Mutating a minibinder against a serine/threonine kinase

A tryptophan on one of this serine/threonine kinase's helices is the most distinctive residue of the site, with side chains from two helices of a 63-residue minibinder gathered around it. All structures here are computed, and each effect on binding is a model's estimate rather than a measurement.

Target sequence, possibly one domain of the kinase: MTTLKRIGKGAFTTAYLNEATQRVTLHSCDPYKEAMAWGWFPESPLFPAVEYVELGVYEMDYMPATRGLKSALQPDQWDLYQSLRAAANEWRANMARNNWRHSDSFSLLHTALSESAAFGLFPEAVQTIKEAVDACANFGSDVGFEISPRNVRANSAGQLVLMDVFFSLNKLIEVRK

Starting binder: SKLEKKLRKFAEYGDEIIELVEKEGNELAREILKAALNLFSGHFDEMTPEQREIYLRAKRVLQ

The two are predicted to dock like this:
Amino acid sequence: MTTLKRIGKGAFTTAYLNEATQRVTLHSCDPYKEAMAWGWFPESPLFPAVEYVELGVYEMDYMPATRGLKSALQPDQWDLYQSLRAAANEWRANMARNNWRHSDSFSLLHTALSESAAFGLFPEAVQTIKEAVDACANFGSDVGFEISPRNVRANSAGQLVLMDVFFSLNKLIEVRK
Amino acid sequence: SKLEKKLRKFAEYGDEIIELVEKEGNELAREILKAALNLFSGHFDEMTPEQREIYLRAKRVLQ
């Protein structure tokens, strides 16, 4: 009998590792994990392969936290990370200027991405991310976008992988109550 | 095609999701069906008969 080890718990998700297979089982109430599992995100190395098991339960390959993200990423991927983090910061600033009105979150995120230095430097990657934002809009009425060392990884080729960068602002409020 | 892959997954798991909405009012399942109907809107003639049946059942349960 295989024993699963709980390896993480966030606001939306509890993660269990099967050490023998190196597969992770995710229990999540985040609708954007469901969008990924049903294949509504574009196919890209920017996103992990997430497989549907049942509603609220998903599977993926284990990706341990990346120590020293700058040194683990290829130089252009580190530049991409920094530029996406700047876009997320701008989105957050725009949300604050609009008093965190959740109904503005998708449109302000599209604006932040479209006006970002990231879009000028990495147009295909940012277009891929914008397509993922559109996929999220089919599953929820609001979006949060966060780029930080906690929610990205470097894969074995030194490419940036966006693990948990999208979430629902409304759901976050609910789970924190 | 990318759409064809999405339709196959919808047909594979759609019965379970529809049942969760019908019998339990599951909110996440309801959101998934709404997303699927939005995505496949206008593509009905590209569906297999099985896919069409699940699509129409999803429409009914969300009414």

That tryptophan is the target's Trp38. From the binder's first helix, Lys9, Phe10, Tyr13 and Ile17 lie against it, with Tyr13 also reaching target Tyr52, and Ile17 and Leu20 covering target Leu55. The binder's second helix runs from Leu28, beside target Pro31, through Ile32 to Ala35, Ala36 and Leu39, which meet another target tryptophan, Trp40. Each variant is made from, and compared with, the best design so far, which I call the template.

With leucine in place of the binder's Ala35, predicted affinity decreases. The alanine's methyl group sits against target Trp40, Asn138 and Phe139, whereas the leucine variant has no reliable bound pose. Leucine suits aromatic neighbours chemically, so the likely trouble is a lack of room.

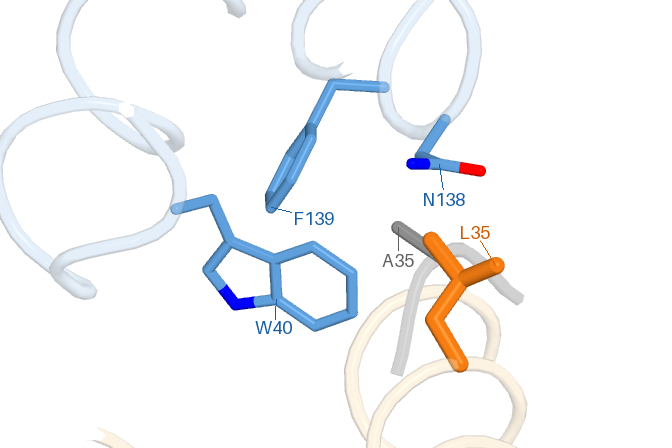
Leucine (orange) in place of binder Ala35 (gray), with target Trp40, Asn138 and Phe139 in blue. Each close-up shows one of several predicted models, with close polar atoms joined by dashes; the description keeps to bonds found in a majority of the models.

Isoleucine in place of Tyr13, on the binder's first helix, leaves predicted affinity about the same. The tyrosine rests on target Trp38 and Tyr52, and the isoleucine cannot be placed with confidence. Another hydrophobic side chain may be enough here, but the contacts cannot confirm that. The template keeps its tyrosine.

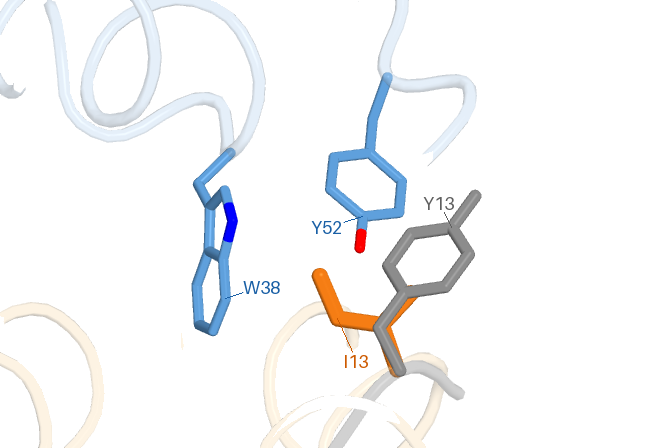
Isoleucine in place of binder Tyr13, beside target Trp38 and Tyr52.

Valine in place of the binder's Ala35 decreases predicted affinity. No dependable pose replaces the alanine's fit against target Trp40, Asn138 and Phe139. Valine is smaller than leucine, but it branches right next to the backbone, and even that much extra bulk may hold the helix off the target.

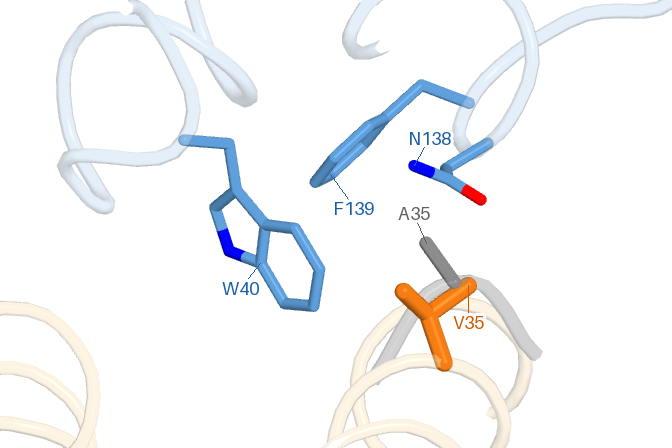
Valine in place of binder Ala35, with target Trp40, Asn138 and Phe139.

Predicted affinity also decreases with arginine in place of the binder's Ala35. The bound arrangement is again uncertain. A long, charged side chain now shares an outcome with two hydrophobic ones, which suggests that size is the common problem next to target Trp40 and Phe139.

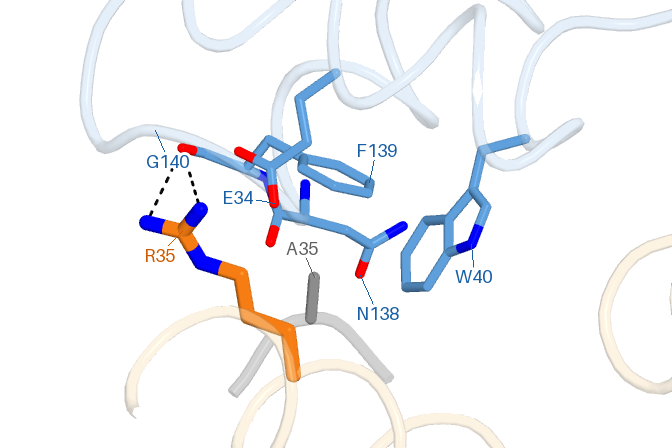
Arginine in place of binder Ala35, among target Glu34, Trp40, Asn138, Phe139 and Gly140.

Putting lysine in place of Ile32, on the binder's second helix, decreases predicted affinity. The isoleucine lies against target Glu34 and Trp38. On paper a lysine could pair with that glutamate, but no trustworthy pose emerges. The nonpolar contact with the tryptophan is probably worth more than a possible charge pair.

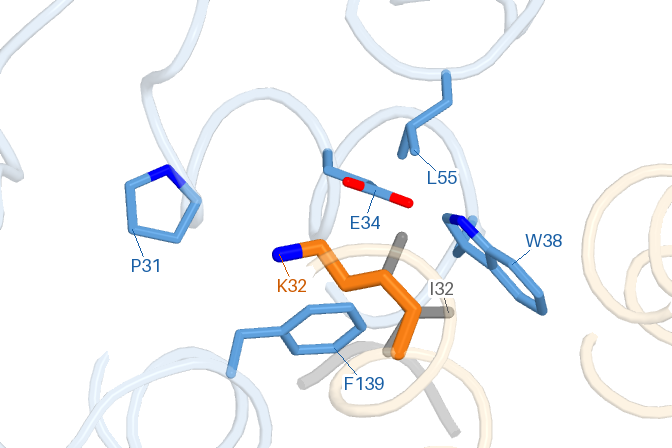
Lysine in place of binder Ile32, with target Pro31, Glu34, Trp38, Leu55 and Phe139.

For isoleucine in place of the binder's Asn38, the result is a decrease in predicted affinity. This second-helix asparagine only grazes target Asn138, and the variant has no clear pose, so the contacts do not explain the loss. A polar side chain may simply suit this edge of the site better.

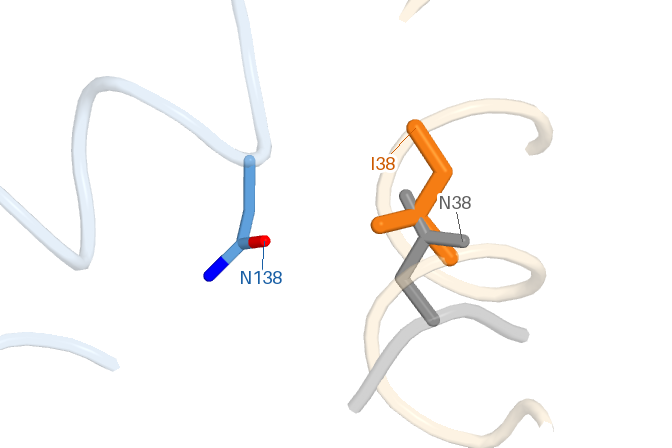
Isoleucine in place of binder Asn38, near target Asn138.

With lysine in place of the binder's Leu28, predicted affinity decreases. Early in the second helix, the leucine covers target Pro31 and Leu55, and the lysine variant cannot be reliably positioned. Neither of those target side chains can compensate a charge for the water it would lose on burial, which plausibly accounts for the result.

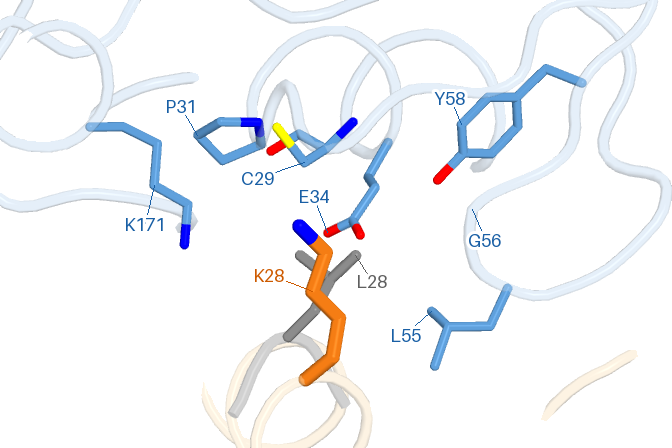
Lysine in place of binder Leu28, with target residues including Pro31, Glu34, Leu55 and Lys171.

Glutamate in place of the binder's Ile32 brings a decrease in predicted affinity. The isoleucine's contact with target Glu34 and Trp38 gives way to an uncertain pose. Repulsion from Glu34 could contribute, but since the opposite charge also loses here, the simpler inference is that the position needs a hydrophobic residue.

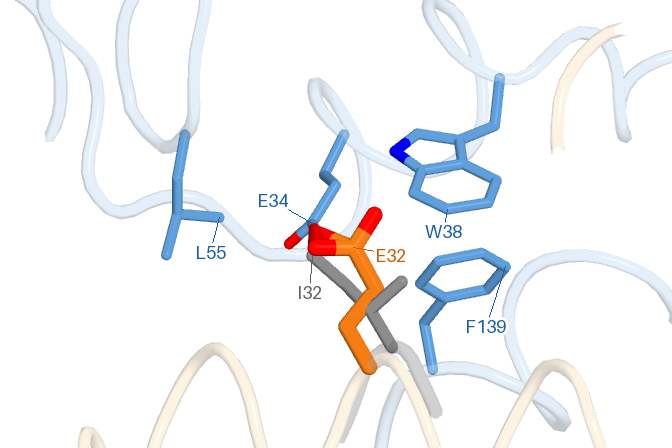
Glutamate in place of binder Ile32, with target Glu34, Trp38, Leu55 and Phe139.

When the binder carries alanine in place of Asn38, predicted affinity decreases. There is only a faint contact with target Asn138 to lose, and no dependable new pose to inspect. Alanine is small and favors helices, so bulk cannot explain both losses at this position. The amide may matter in a way the template's contacts do not show.

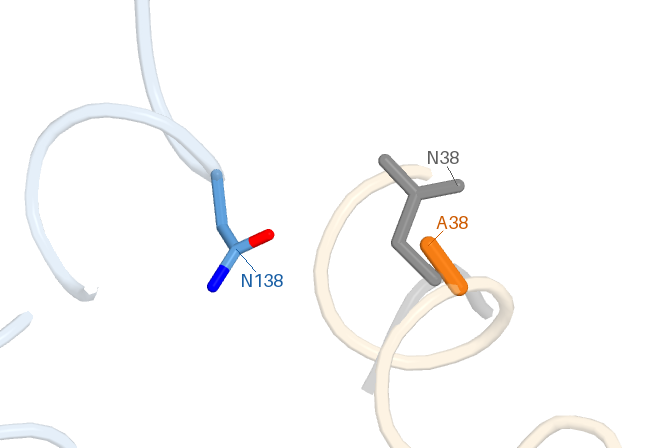
Alanine in place of binder Asn38, near target Asn138.

Tryptophan in place of Leu39, on the binder's second helix, decreases predicted affinity. The leucine leans on target Trp40. An indole could in principle cover more of that residue, but the variant yields no convincing complex, perhaps because the fused rings are too large or the wrong shape for the space.

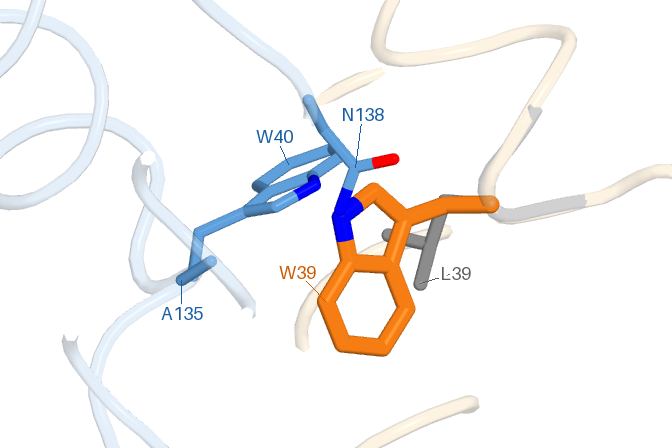
Tryptophan in place of binder Leu39, with target Trp40, Ala135 and Asn138.

Predicted affinity is essentially unchanged with arginine in place of the binder's Lys5. Near the start of the first helix, the lysine forms a salt bridge with target Glu43. Arginine keeps that bridge, lies against target Gly39 and Glu43, and hydrogen bonds to the Gly39 backbone. Polar contacts at the rim compete with water, which may be why the additions earn nothing. The mutation is not carried forward.

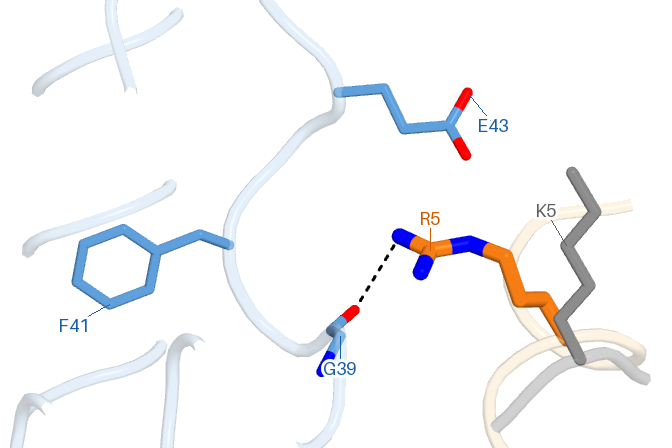
Arginine in place of binder Lys5, with target Gly39, Phe41 and Glu43.

With glycine in place of the binder's Ala35, predicted affinity increases. Lacking the methyl group, the position itself only brushes target Trp40, Asn138 and Phe139, and the gains appear elsewhere along the helix. Binder Glu31 forms a salt bridge with target Lys171, binder Ile32 reaches target Phe139, and binder Asn38 hydrogen bonds to the backbone of target Asn138.

Glycine usually costs a helix some stability, but here it seems to let the helix settle closer to the target. That reading also fits the losses with leucine, valine and arginine, all larger than alanine. This variant becomes the template.

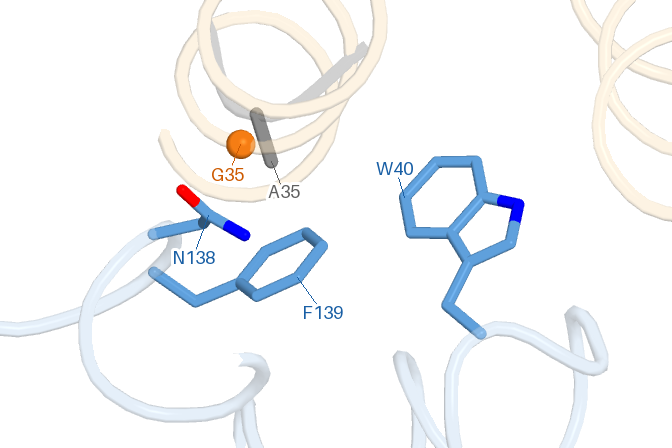
Glycine in place of binder Ala35, with target Trp40, Asn138 and Phe139.

On the Gly35 template, lysine in place of the binder's Ile32 decreases predicted affinity sharply. The isoleucine now nestles among target Glu34, Trp38, Trp40 and Phe139, and with lysine there is once more no reliable pose. The same mutation costs more than it did earlier, probably because it now removes the hydrophobic centre of a fuller aromatic cluster.

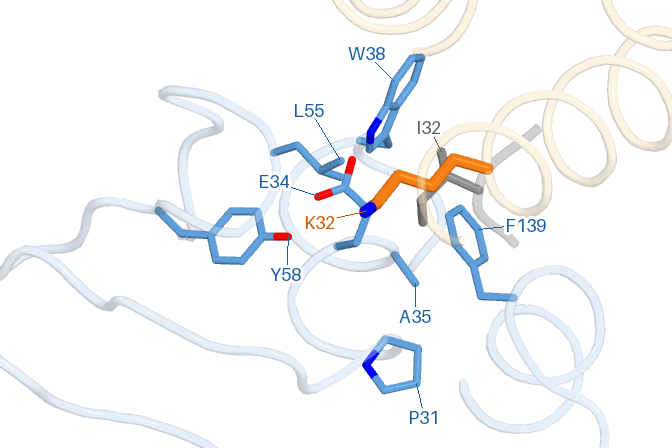
Lysine in place of binder Ile32, with target residues including Glu34, Trp38, Leu55 and Phe139.

Leucine in place of Lys6, on the binder's first helix, makes no appreciable difference to predicted affinity. The lysine lies along target Trp40, and leucine touches both that residue and target Gly39. Elsewhere, binder Lys2 and Lys9 gain hydrogen bonds to the backbones of target Phe41 and Trp38, respectively, and binder Glu27 pairs with target Lys171. These additions do not explain the flat result, though lysine's carbon chain may already supply most of the useful nonpolar surface. Lys6 stays.

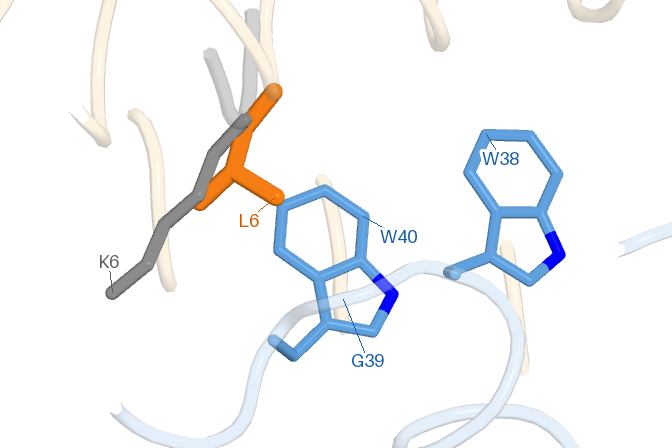
Leucine in place of binder Lys6, with target Trp38, Gly39 and Trp40.

Phenylalanine in place of the binder's Leu39 produces a large increase in predicted affinity. Where leucine meets only target Trp40, phenylalanine lies against both Trp40 and Asn138, and its backbone hydrogen bonds to that asparagine. On the first helix, binder Lys6 gains contact with target Gly39 and binder Glu16 hydrogen bonds to target Tyr52, while on the second, binder Phe40 loses its contact with target Trp40.

A single flat ring appears to fill this space better than leucine without the bulk of an indole. Tryptophan was tried with Ala35 still present, however, so the two aromatics are not a clean comparison. Phe39 joins Gly35 in the template.

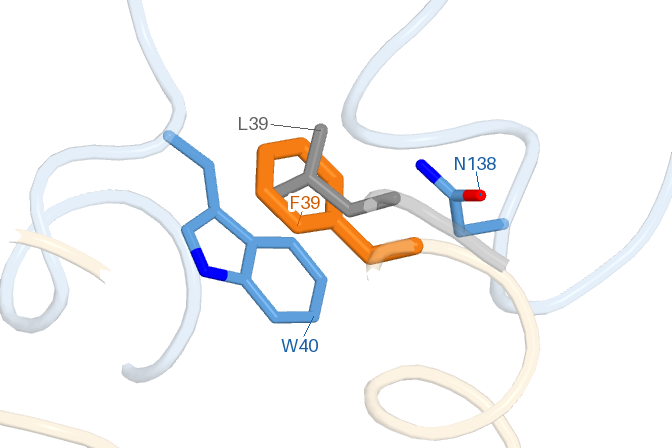
Phenylalanine in place of binder Leu39, with target Trp40 and Asn138.

With arginine in place of the binder's Glu16, predicted affinity holds about level. The glutamate's hydrogen bond to target Tyr52 disappears, and arginine finds no lasting partner on the target. Since both the bond and the negative charge can go without evident cost, this first-helix position probably contributes little. The template keeps Glu16.

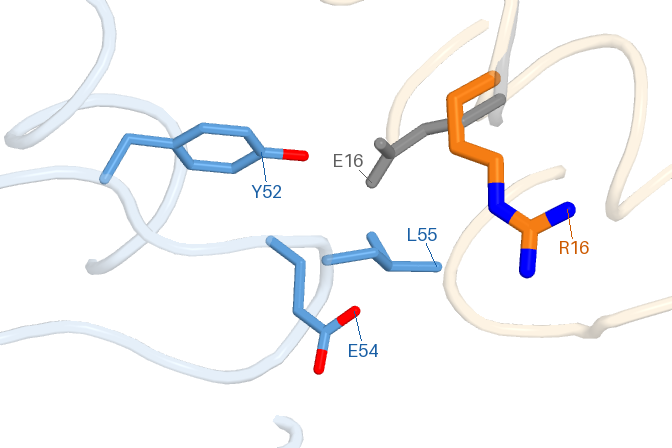
Arginine in place of binder Glu16, with target Tyr52, Glu54 and Leu55.

The best design overall therefore carries two mutations, glycine in place of Ala35 and phenylalanine in place of Leu39. Its predicted affinity is far higher than that of the starting binder, and its interface is modelled with confidence.

Final binder: SKLEKKLRKFAEYGDEIIELVEKEGNELAREILKGALNFFSGHFDEMTPEQREIYLRAKRVLQ

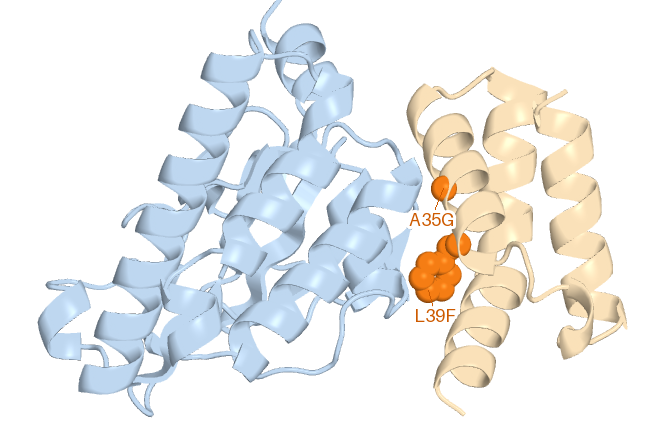
The whole final complex, with the target in pale blue, the binder in pale orange and the side chains that differ from the start as orange spheres.

For this target, the predictions favor a binder whose second helix lies close against the surface and presents well-fitted hydrophobic side chains. That means leucine at 28 over target Pro31 and Leu55, isoleucine at 32 against target Trp38 and Phe139, glycine at 35 where room seems scarcest, and phenylalanine at 39 against target Trp40 and Asn138, a choice tested only alongside the glycine. Polar residues flank them: asparagine is preferred at 38, where it bonds to the backbone of target Asn138, and binder Glu31 pairs with target Lys171.

On the binder's first helix, Lys9, Phe10, Tyr13, Ile17 and Leu20 cover the patch formed by target Trp38, Tyr52 and Leu55, although of these only Tyr13 is varied. The mutations at binder positions 5, 6, 13 and 16 hardly move predicted affinity, even when they add contacts. What the predictions argue against is a charge at 32, lysine at 28, anything larger than alanine at 35, a nonpolar replacement at 38 and, at least while Ala35 remains, tryptophan at 39.